Fitting a nanobody to the strands of a DUF2283 protein

The target, a bacterial DUF2283 domain-containing protein, presents a chemically mixed site. Aromatic and aliphatic side chains lie among hydroxyls and charges, mostly along β-strands. A binder has to cover the oily groups without stranding the polar ones away from water or a partner. All structures here are generated by modeling, and all binding effects are predicted from them rather than measured.

Target sequence: MYPENSKTNVVINYDKKNDILYVSFGPPRPSYSVAEIDDVFIMKDIVTQEYSGLKILDFLERLNDGSLRDLNLPFCFDFEELEREFKRNCNCNSNN

Starting nanobody: EVQLVESGGGLVQAGGSLRLSCVASGIDFSDDVLAWYRQPPGNERDWVATIYEDLTPYADSVKGRFTVSRDNAKNTLYLQMNSLEPEDTATYYCWDDTRHIWGQGTLVTVSS

Modelled complex:
């Protein structure tokens, strides 16, 4: 199940070459996409079938134009907190 | 050049069957998470099925009617669609979830 308070338990990994942000709810687990909304993929754990994270294509482009906040996800997700966590954990996104 | 190319779409009567294929070129997708999506006319893309190793989850709307499979020697992903209904009408896309590559799509039209 997707955590109700997602502000503290995400793990992020940024693929700079392809501009993809991987967001895991808890430790990364084998996952597959079950929905695509404007190049944001909603992921489920392939074993437990719980929501396991997000995969965000063209991440820096979308961070810069603010389009991530317009997404209609099937659960609540705090993109502002994600942006802060990204800057805190990866000092590369402000300089790309 | 890396490409995924779907084939096997067409016009079929309700209750009929079709088999879709997706052939990869420029990569070997044997170890990848692969999926089928479909986009009904005028609608968003909907997930249909995924295959990764021996795991094959399906959307509820297709369970028991559709079967996803792969032949790694042919670098090909398949979707066997049985008991087709008019609501299965869509453009079907192959998706490599590991490499983030879409195919061009193949149109399936199911008439009543």
């Amino acid at each position: 199940m997707y955590p109700e308070n997602s502000k503290t338990n995400v793990v992020i990994n940024y693929d700079k070459k392809n501009d993809i942000l991987y967001v895991s709810f808890g430790p990364p687990r084998p996952s597959y996409s079950v929905a695509e909304i404007d190049d944001v993929f909603i992921m489920k754990d392939i074993v437990t079938q719980e929501y396991s994270g997000l995969k965000i294509l063209d991440f820096l482009e979308r961070l810069n134009d603010g389009s991530l906040r317009d997404l209609n996800l099937p659960f609540c997700f705090d993109f502002e907190e994600l942006e802060r966590e990204f800057k805190r954990n990866c000092n590369c996104n402000s300089n790309n | 050049e890396v490409q995924l190319v779907e084939s096997g779409g067409g016009l079929v009567q309700a209750g009929g069957s079709l088999r879709l294929s997706c052939v990869a070129s420029g990569i070997d997708f044997s170890d990848d998470v692969l999926a089928w999506y479909r986009q009904p006319p005028g609608n968003e893309r909907d997930w249909v099925a995924t295959i990764y190793e021996d795991l094959t989850p399906y959307a509820d709307s297709v369970k028991g009617r559709f079967t996803v499979s792969r032949d790694n020697a042919k670098n090909t992903l398949y979707l066997q669609m049985n008991s087709l209904e008019p609501e299965d009408t869509a453009t079907y896309y192959c998706w490599d979830d590991t490499r983030h590559i879409w195919g061009q799509g193949t149109l399936v039209t199911v008439s009543s």

Residues are numbered sequentially along each chain, not by an antibody scheme. Each round alters the reference, meaning the best design so far, which at first is the starting nanobody.

Round 1. After D28N and L55F, the binder is predicted to gain affinity over the reference. Position 28, in CDR1, makes no lasting contact with either side chain. In CDR2, leucine 55 touches only target I46, whereas phenylalanine also reaches target Y32, and framework Y37 and W102 now meet target E36. A ring spanning two hydrophobic neighbors is a plausible cause, though the changes are not tested separately. Both enter the reference.

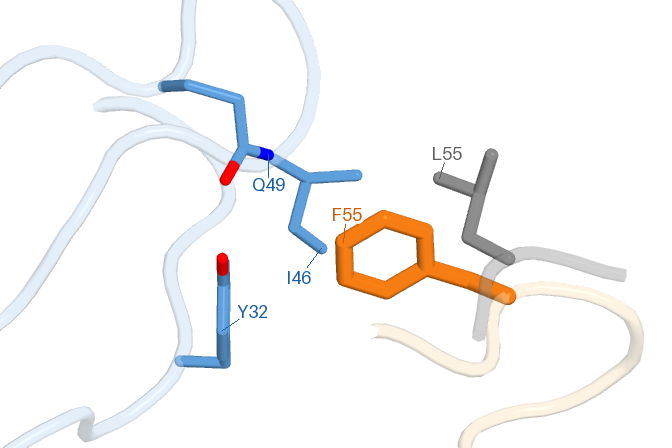
L55F beside target Y32, I46 and Q49, with the old side chain gray, the new one orange and the target's residues blue. The close-ups each come from a single predicted structure, whose polar contacts are dashed; a bond that most other predictions lack is treated as absent in the text.

Round 2. Carrying T50N and D97G, the binder is expected to bind far worse than the reference. T50 in CDR2 rests against target Y32, while D97 in CDR3 hydrogen-bonds to target S33 and forms both a salt bridge and a backbone hydrogen bond with target K55. The variant cannot be placed reliably on the target, perhaps because glycine removes the carboxylate and loosens the loop. The reference stays.

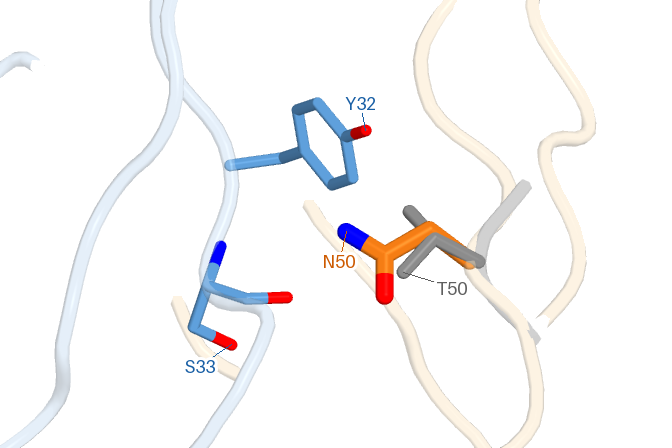
T50N near target Y32 and S33, overlaid on the reference pose.

Round 3. The modeling suggests that Y52N and P57R greatly loosen binding. In the reference, these CDR2 residues cover target I46 and Y32, respectively. No dependable complex emerges, so any explanation is an inference: a small amide and a flexible cation may be poor substitutes for two rings on a hydrophobic patch. Neither is kept.

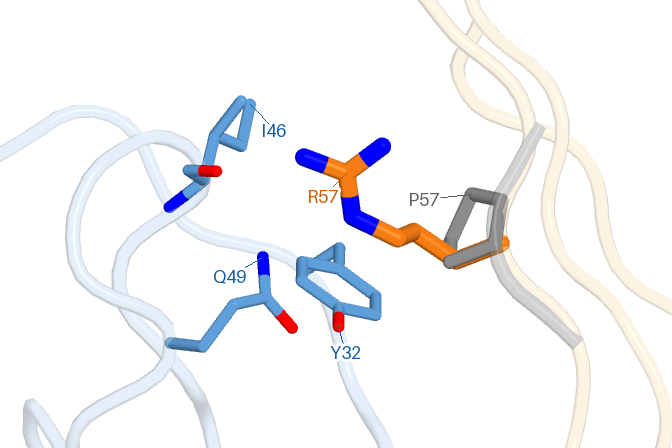
P57R overlaid on the reference pose, with target Y32, I46 and Q49.

Round 4. After T50H and Y52F, the binder is predicted to lose much of its affinity, and the pair is dropped. Histidine puts a ring where a compact threonine meets target Y32, and phenylalanine removes the hydroxyl from the residue touching target I46. With the binding geometry unresolved, crowding at 50 cannot be distinguished from a need for tyrosine at 52.

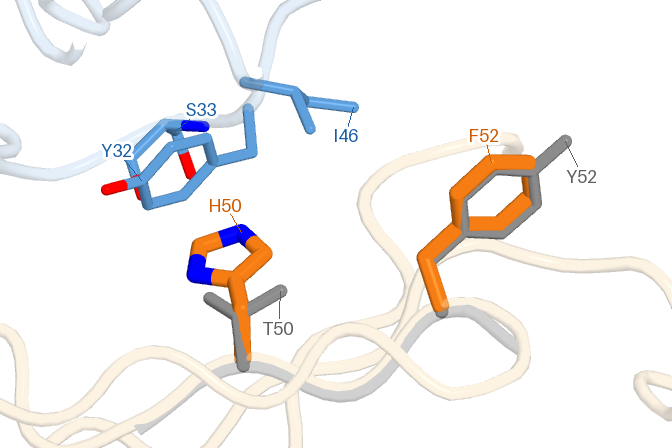
T50H and Y52F near target Y32, S33 and I46, superimposed on the reference pose.

Round 5. Carrying F55Q and H100K, the binder should bind far worse, according to the prediction. Glutamine replaces the ring spanning target Y32 and I46. In CDR3, H100 lies against target I20, Y22, K55 and L57 and hydrogen-bonds to that K55, so a lysine here could bring like charges together. The variant finds no convincing orientation and is set aside.

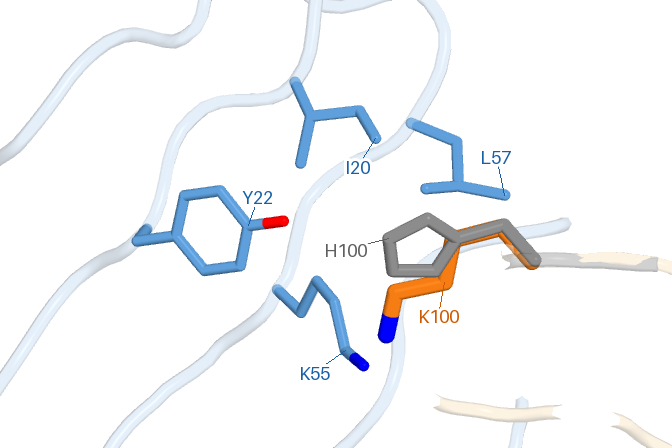
H100K among target I20, Y22, K55 and L57, drawn on the reference pose.

Round 6. The modeled complex suggests that V33L and W95D sharply weaken binding. Leucine in CDR1 turns a glancing contact with target Y32 into a fuller one, but aspartate in CDR3 gives up the contact W95 makes with target F41. The binder shifts: its Y37 loses target S33 and E36, and its H100 loses target I20. A carboxylate probably cannot stand in for an indole against a phenyl ring. The reference is unchanged.

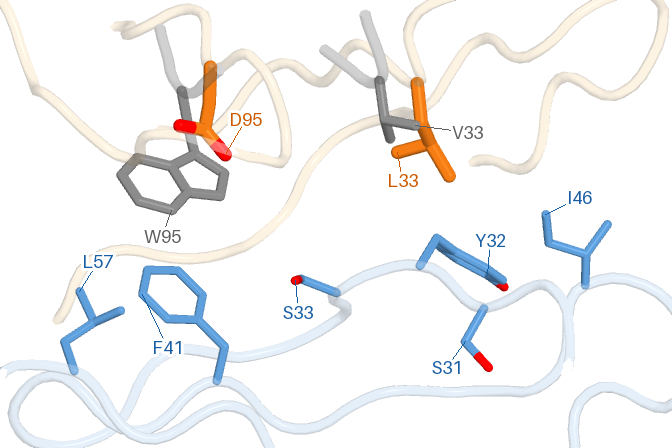
V33L and W95D with target S31, Y32, S33, F41, I46 and L57.

Round 7. After T50V and P57L, a large loss of affinity is predicted. Both new side chains still touch target Y32, and the valine adds target I46. However, the binder moves, bringing its V33 and Y52 onto target P30 and its D97 onto target Y32. Framework Y37 loses target S33 and E36, and framework W47 loses target V34. The new hydrophobic contacts seem not to repay the lost framework ones, and the pair is discarded.

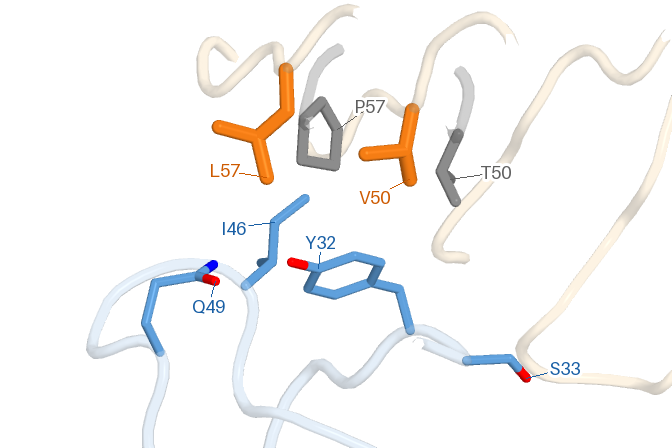
T50V and P57L beside target Y32, S33, I46 and Q49.

Round 8. Carrying P57I and D97E, the binder is expected to bind much more weakly than the reference, which stays. Glutamate keeps the charge that pairs with target K55 but holds it one carbon farther out, while isoleucine removes proline's backbone constraint beside target Y32. The resulting placement is uncertain. Conserving charge and hydrophobicity may not suffice when reach and loop shape change.

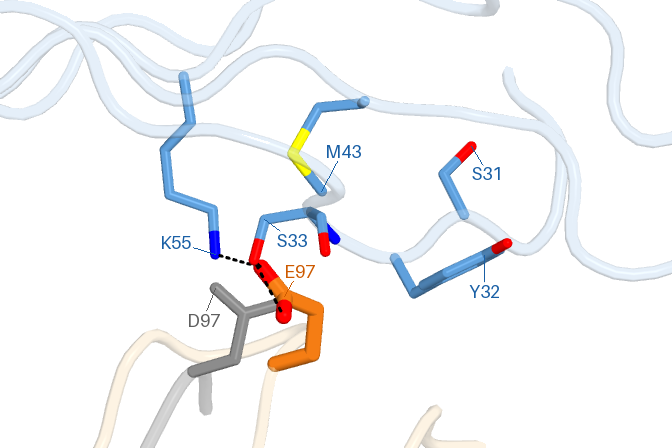
D97E with target S31, Y32, S33, M43 and K55.

Round 9. The modeling suggests that T50P and Y52T greatly loosen binding, so neither is retained. Proline removes a backbone NH from the residue against target Y32 and may distort its strand, while threonine has less reach toward target I46 than tyrosine. No trustworthy arrangement is available to check either idea.

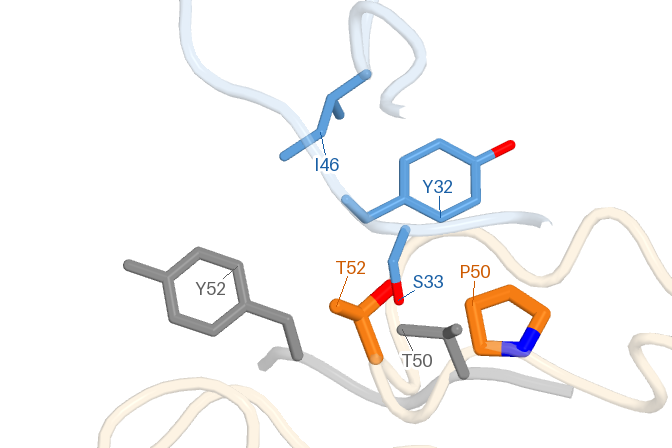
T50P and Y52T placed on the reference pose near target Y32, S33 and I46.

Round 10. After V33I and D97Q, predicted affinity falls far below that of the reference. Isoleucine enlarges a residue that only grazes target Y32. Glutamine could still hydrogen-bond to target S33, but cannot form a salt bridge with target K55. The model does not settle on a complex, and both changes are dropped.

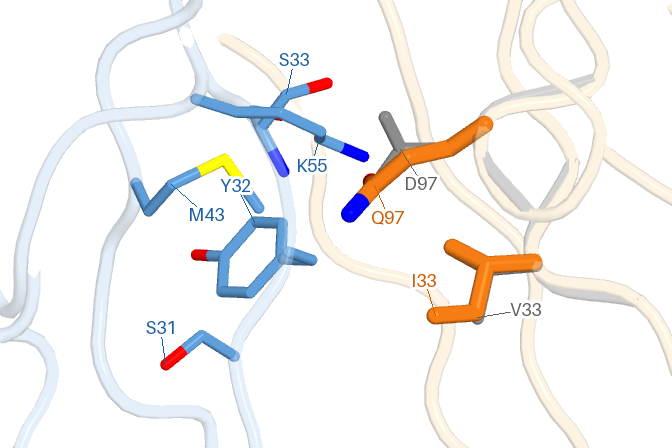
D97Q and V33I overlaid on the reference pose, with target S31, Y32, S33, M43 and K55.

Round 11. Carrying W95M and H100W, the binder is computed to bind far worse. Methionine leaves target F41 and only brushes target S33. The new tryptophan picks up F41 and retains histidine's packing partners, but loses the hydrogen bond to target K55, while binder Y37 and W102 part from target E36. Covering F41 from another position apparently does not compensate, and the reference stands.

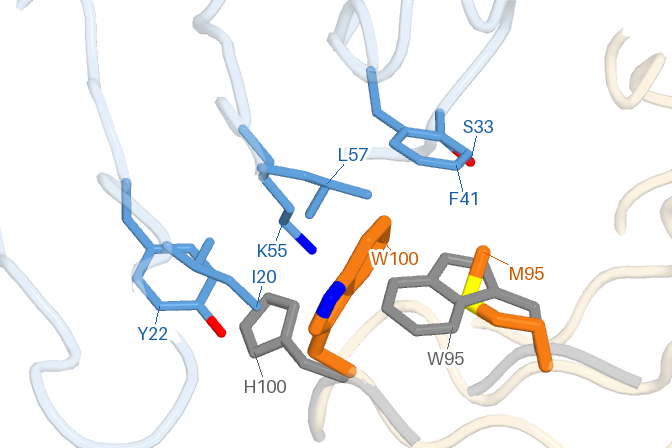
H100W and W95M with target I20, Y22, S33, F41, K55 and L57, the old binder superimposed on the new pose.

Round 12. The modeled complex suggests that V33A and F55I loosen binding relative to the reference. Alanine gives up valine's faint contact with target Y32, and isoleucine touches target I46 but not Y32, much like the original leucine. Binder Y37 also loses its hydrogen bond to target S33. This fits a benefit from covering Y32, though either change could be responsible. Neither goes forward.

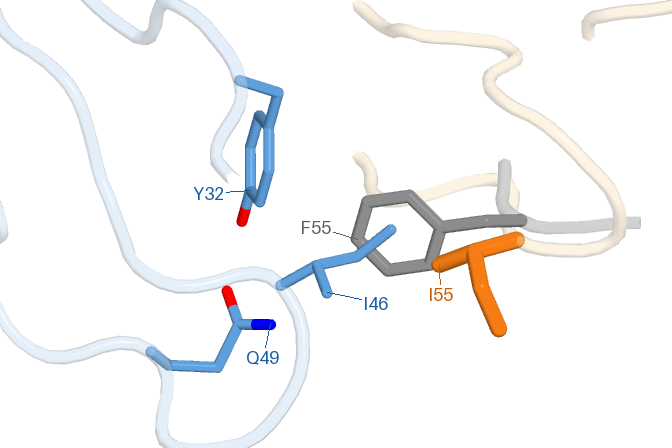
F55I beside target Y32, I46 and Q49.

Round 13. After V33L and Y52N, the binder is predicted to show a steep loss in affinity and is not kept. Leucine adds bulk near target Y32, and asparagine removes the ring against target I46. The docking is unreliable, as in every round that alters Y52, which hints that this tyrosine matters without isolating it.

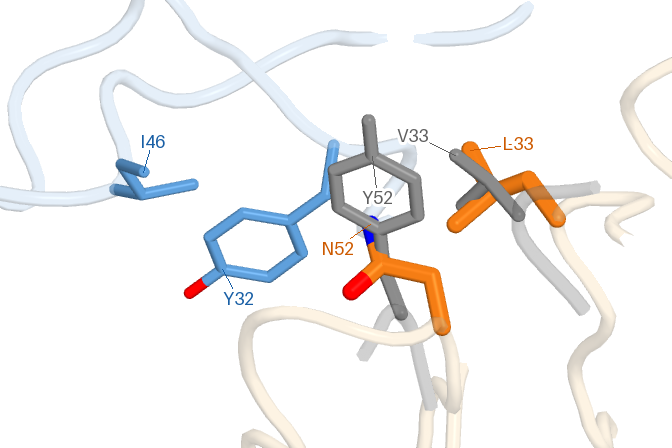
V33L and Y52N with target Y32 and I46.

Round 14. Carrying F55I and D97N, the binder is expected to bind far worse than the reference, which remains in place. Asparagine has nearly aspartate's shape but no charge to offer target K55, and isoleucine again replaces the ring over target Y32 and I46. F55I still allows a defined complex in round 12 but none appears here, so suspicion falls on D97N.

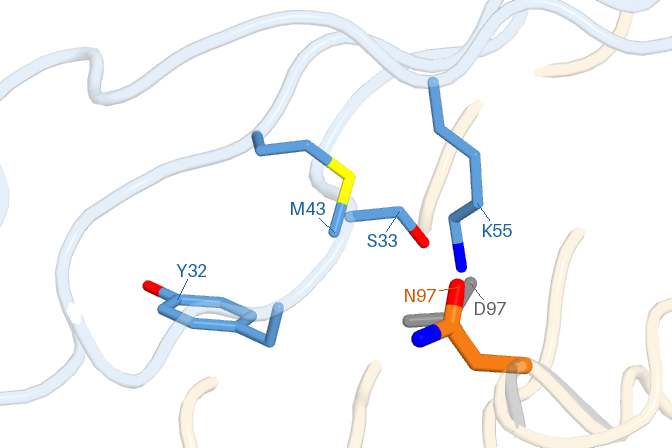
D97N on the reference pose, near target Y32, S33, M43 and K55.

Round 15. The modeling suggests that F55W and H100F markedly weaken binding. Tryptophan may be too bulky between target Y32 and I46, and phenylalanine cannot replace histidine's hydrogen bond to target K55. The variant's position is too uncertain to confirm either reason, and it is set aside.

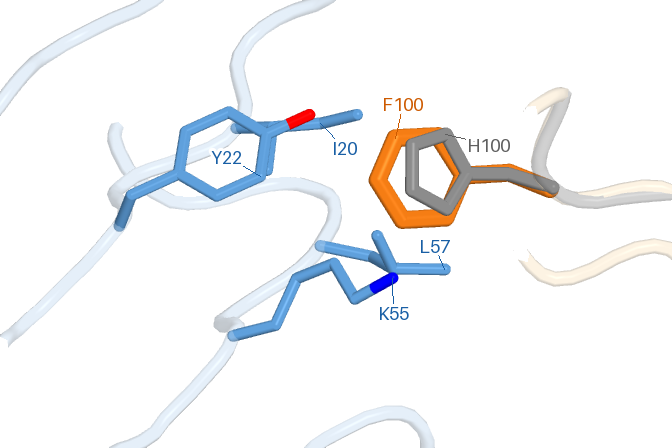
H100F superimposed on the reference pose among target I20, Y22, K55 and L57.

Round 16. After D31N and H100N, the binder is predicted to gain affinity over the reference. Position 31, in CDR1, has no steady contact before or after. N100 gives up histidine's packing against target Y22 and L57, keeps its contacts with target I20 and K55, hydrogen bond included, and adds a hydrogen bond to Y22. Binder D97 also nestles against target S33. A small neutral amide seems to suit these polar partners, although removing the charge at 31 may contribute. Both changes enter the reference.

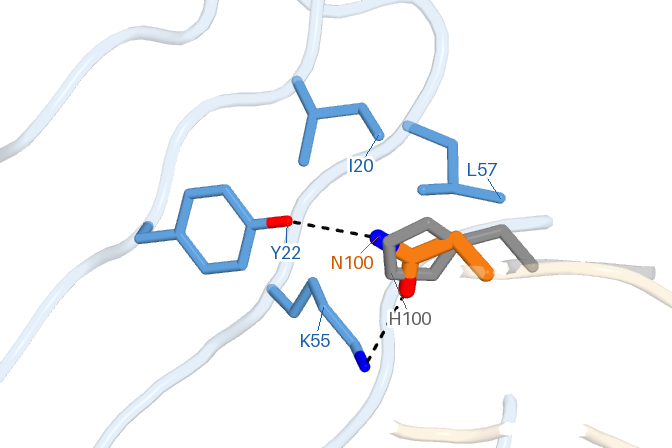
H100N among target I20, Y22, K55 and L57.

Round 17. Carrying V33I and D97F, the binder is expected to bind far worse than the new reference. Binder V33 now sits against target Y32, where isoleucine adds bulk. Phenylalanine at 97 can supply neither side-chain hydrogen bonds to target S33 nor a salt bridge to target K55. No credible complex results, and the pair is dropped.

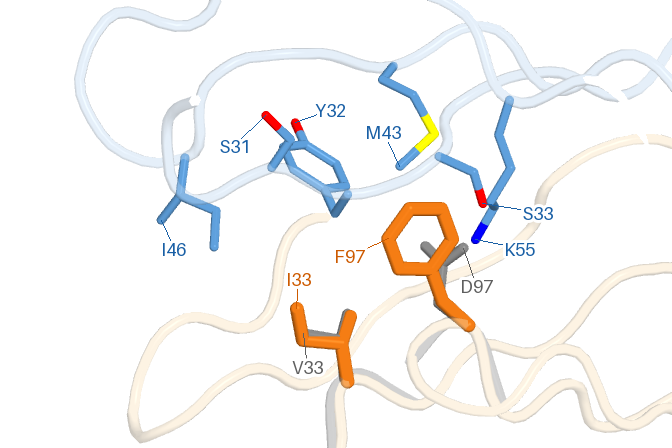
D97F and V33I overlaid on the reference pose, with target S31, Y32, S33, M43, I46 and K55.

The best design is that of round 16, combining D28N, D31N, L55F and H100N. It is predicted to bind far better than the starting nanobody, with a confidently modeled interface.

Final nanobody: EVQLVESGGGLVQAGGSLRLSCVASGINFSNDVLAWYRQPPGNERDWVATIYEDFTPYADSVKGRFTVSRDNAKNTLYLQMNSLEPEDTATYYCWDDTRNIWGQGTLVTVSS

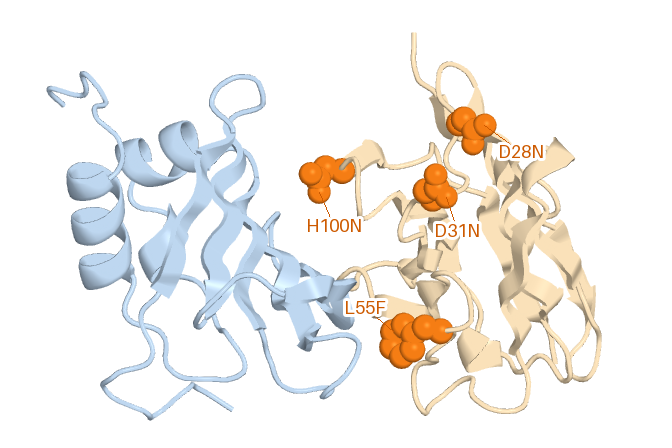
The final complex, with the target pale blue, the binder pale orange and the side chains that differ from the start as orange spheres.

Because changes come in pairs, preferences at single positions remain inferences. Around target Y32 and I46, the predictions favor a close-fitting cover: binder V33, W47, T50 and P57 against Y32, binder Y52 against I46, and phenylalanine at 55 spanning both. Over target F41 they favor binder W95 and W102. Framework Y37 hydrogen-bonds to target S33, and framework R45 forms a salt bridge with target E36.

Around target K55, the predictions favor precise polar partners: a short carboxylate at binder 97, which also engages target S33, and a neutral amide at binder 100, which also bonds to target Y22. Asparagines at binder 28 and 31 accompany the predicted gains without steadily touching the target. The models argue against lengthening or neutralizing D97, putting lysine or a large hydrophobic ring at 100, replacing T50, Y52, P57 or W95, and adding hydrophobic contact at the cost of the framework's fit.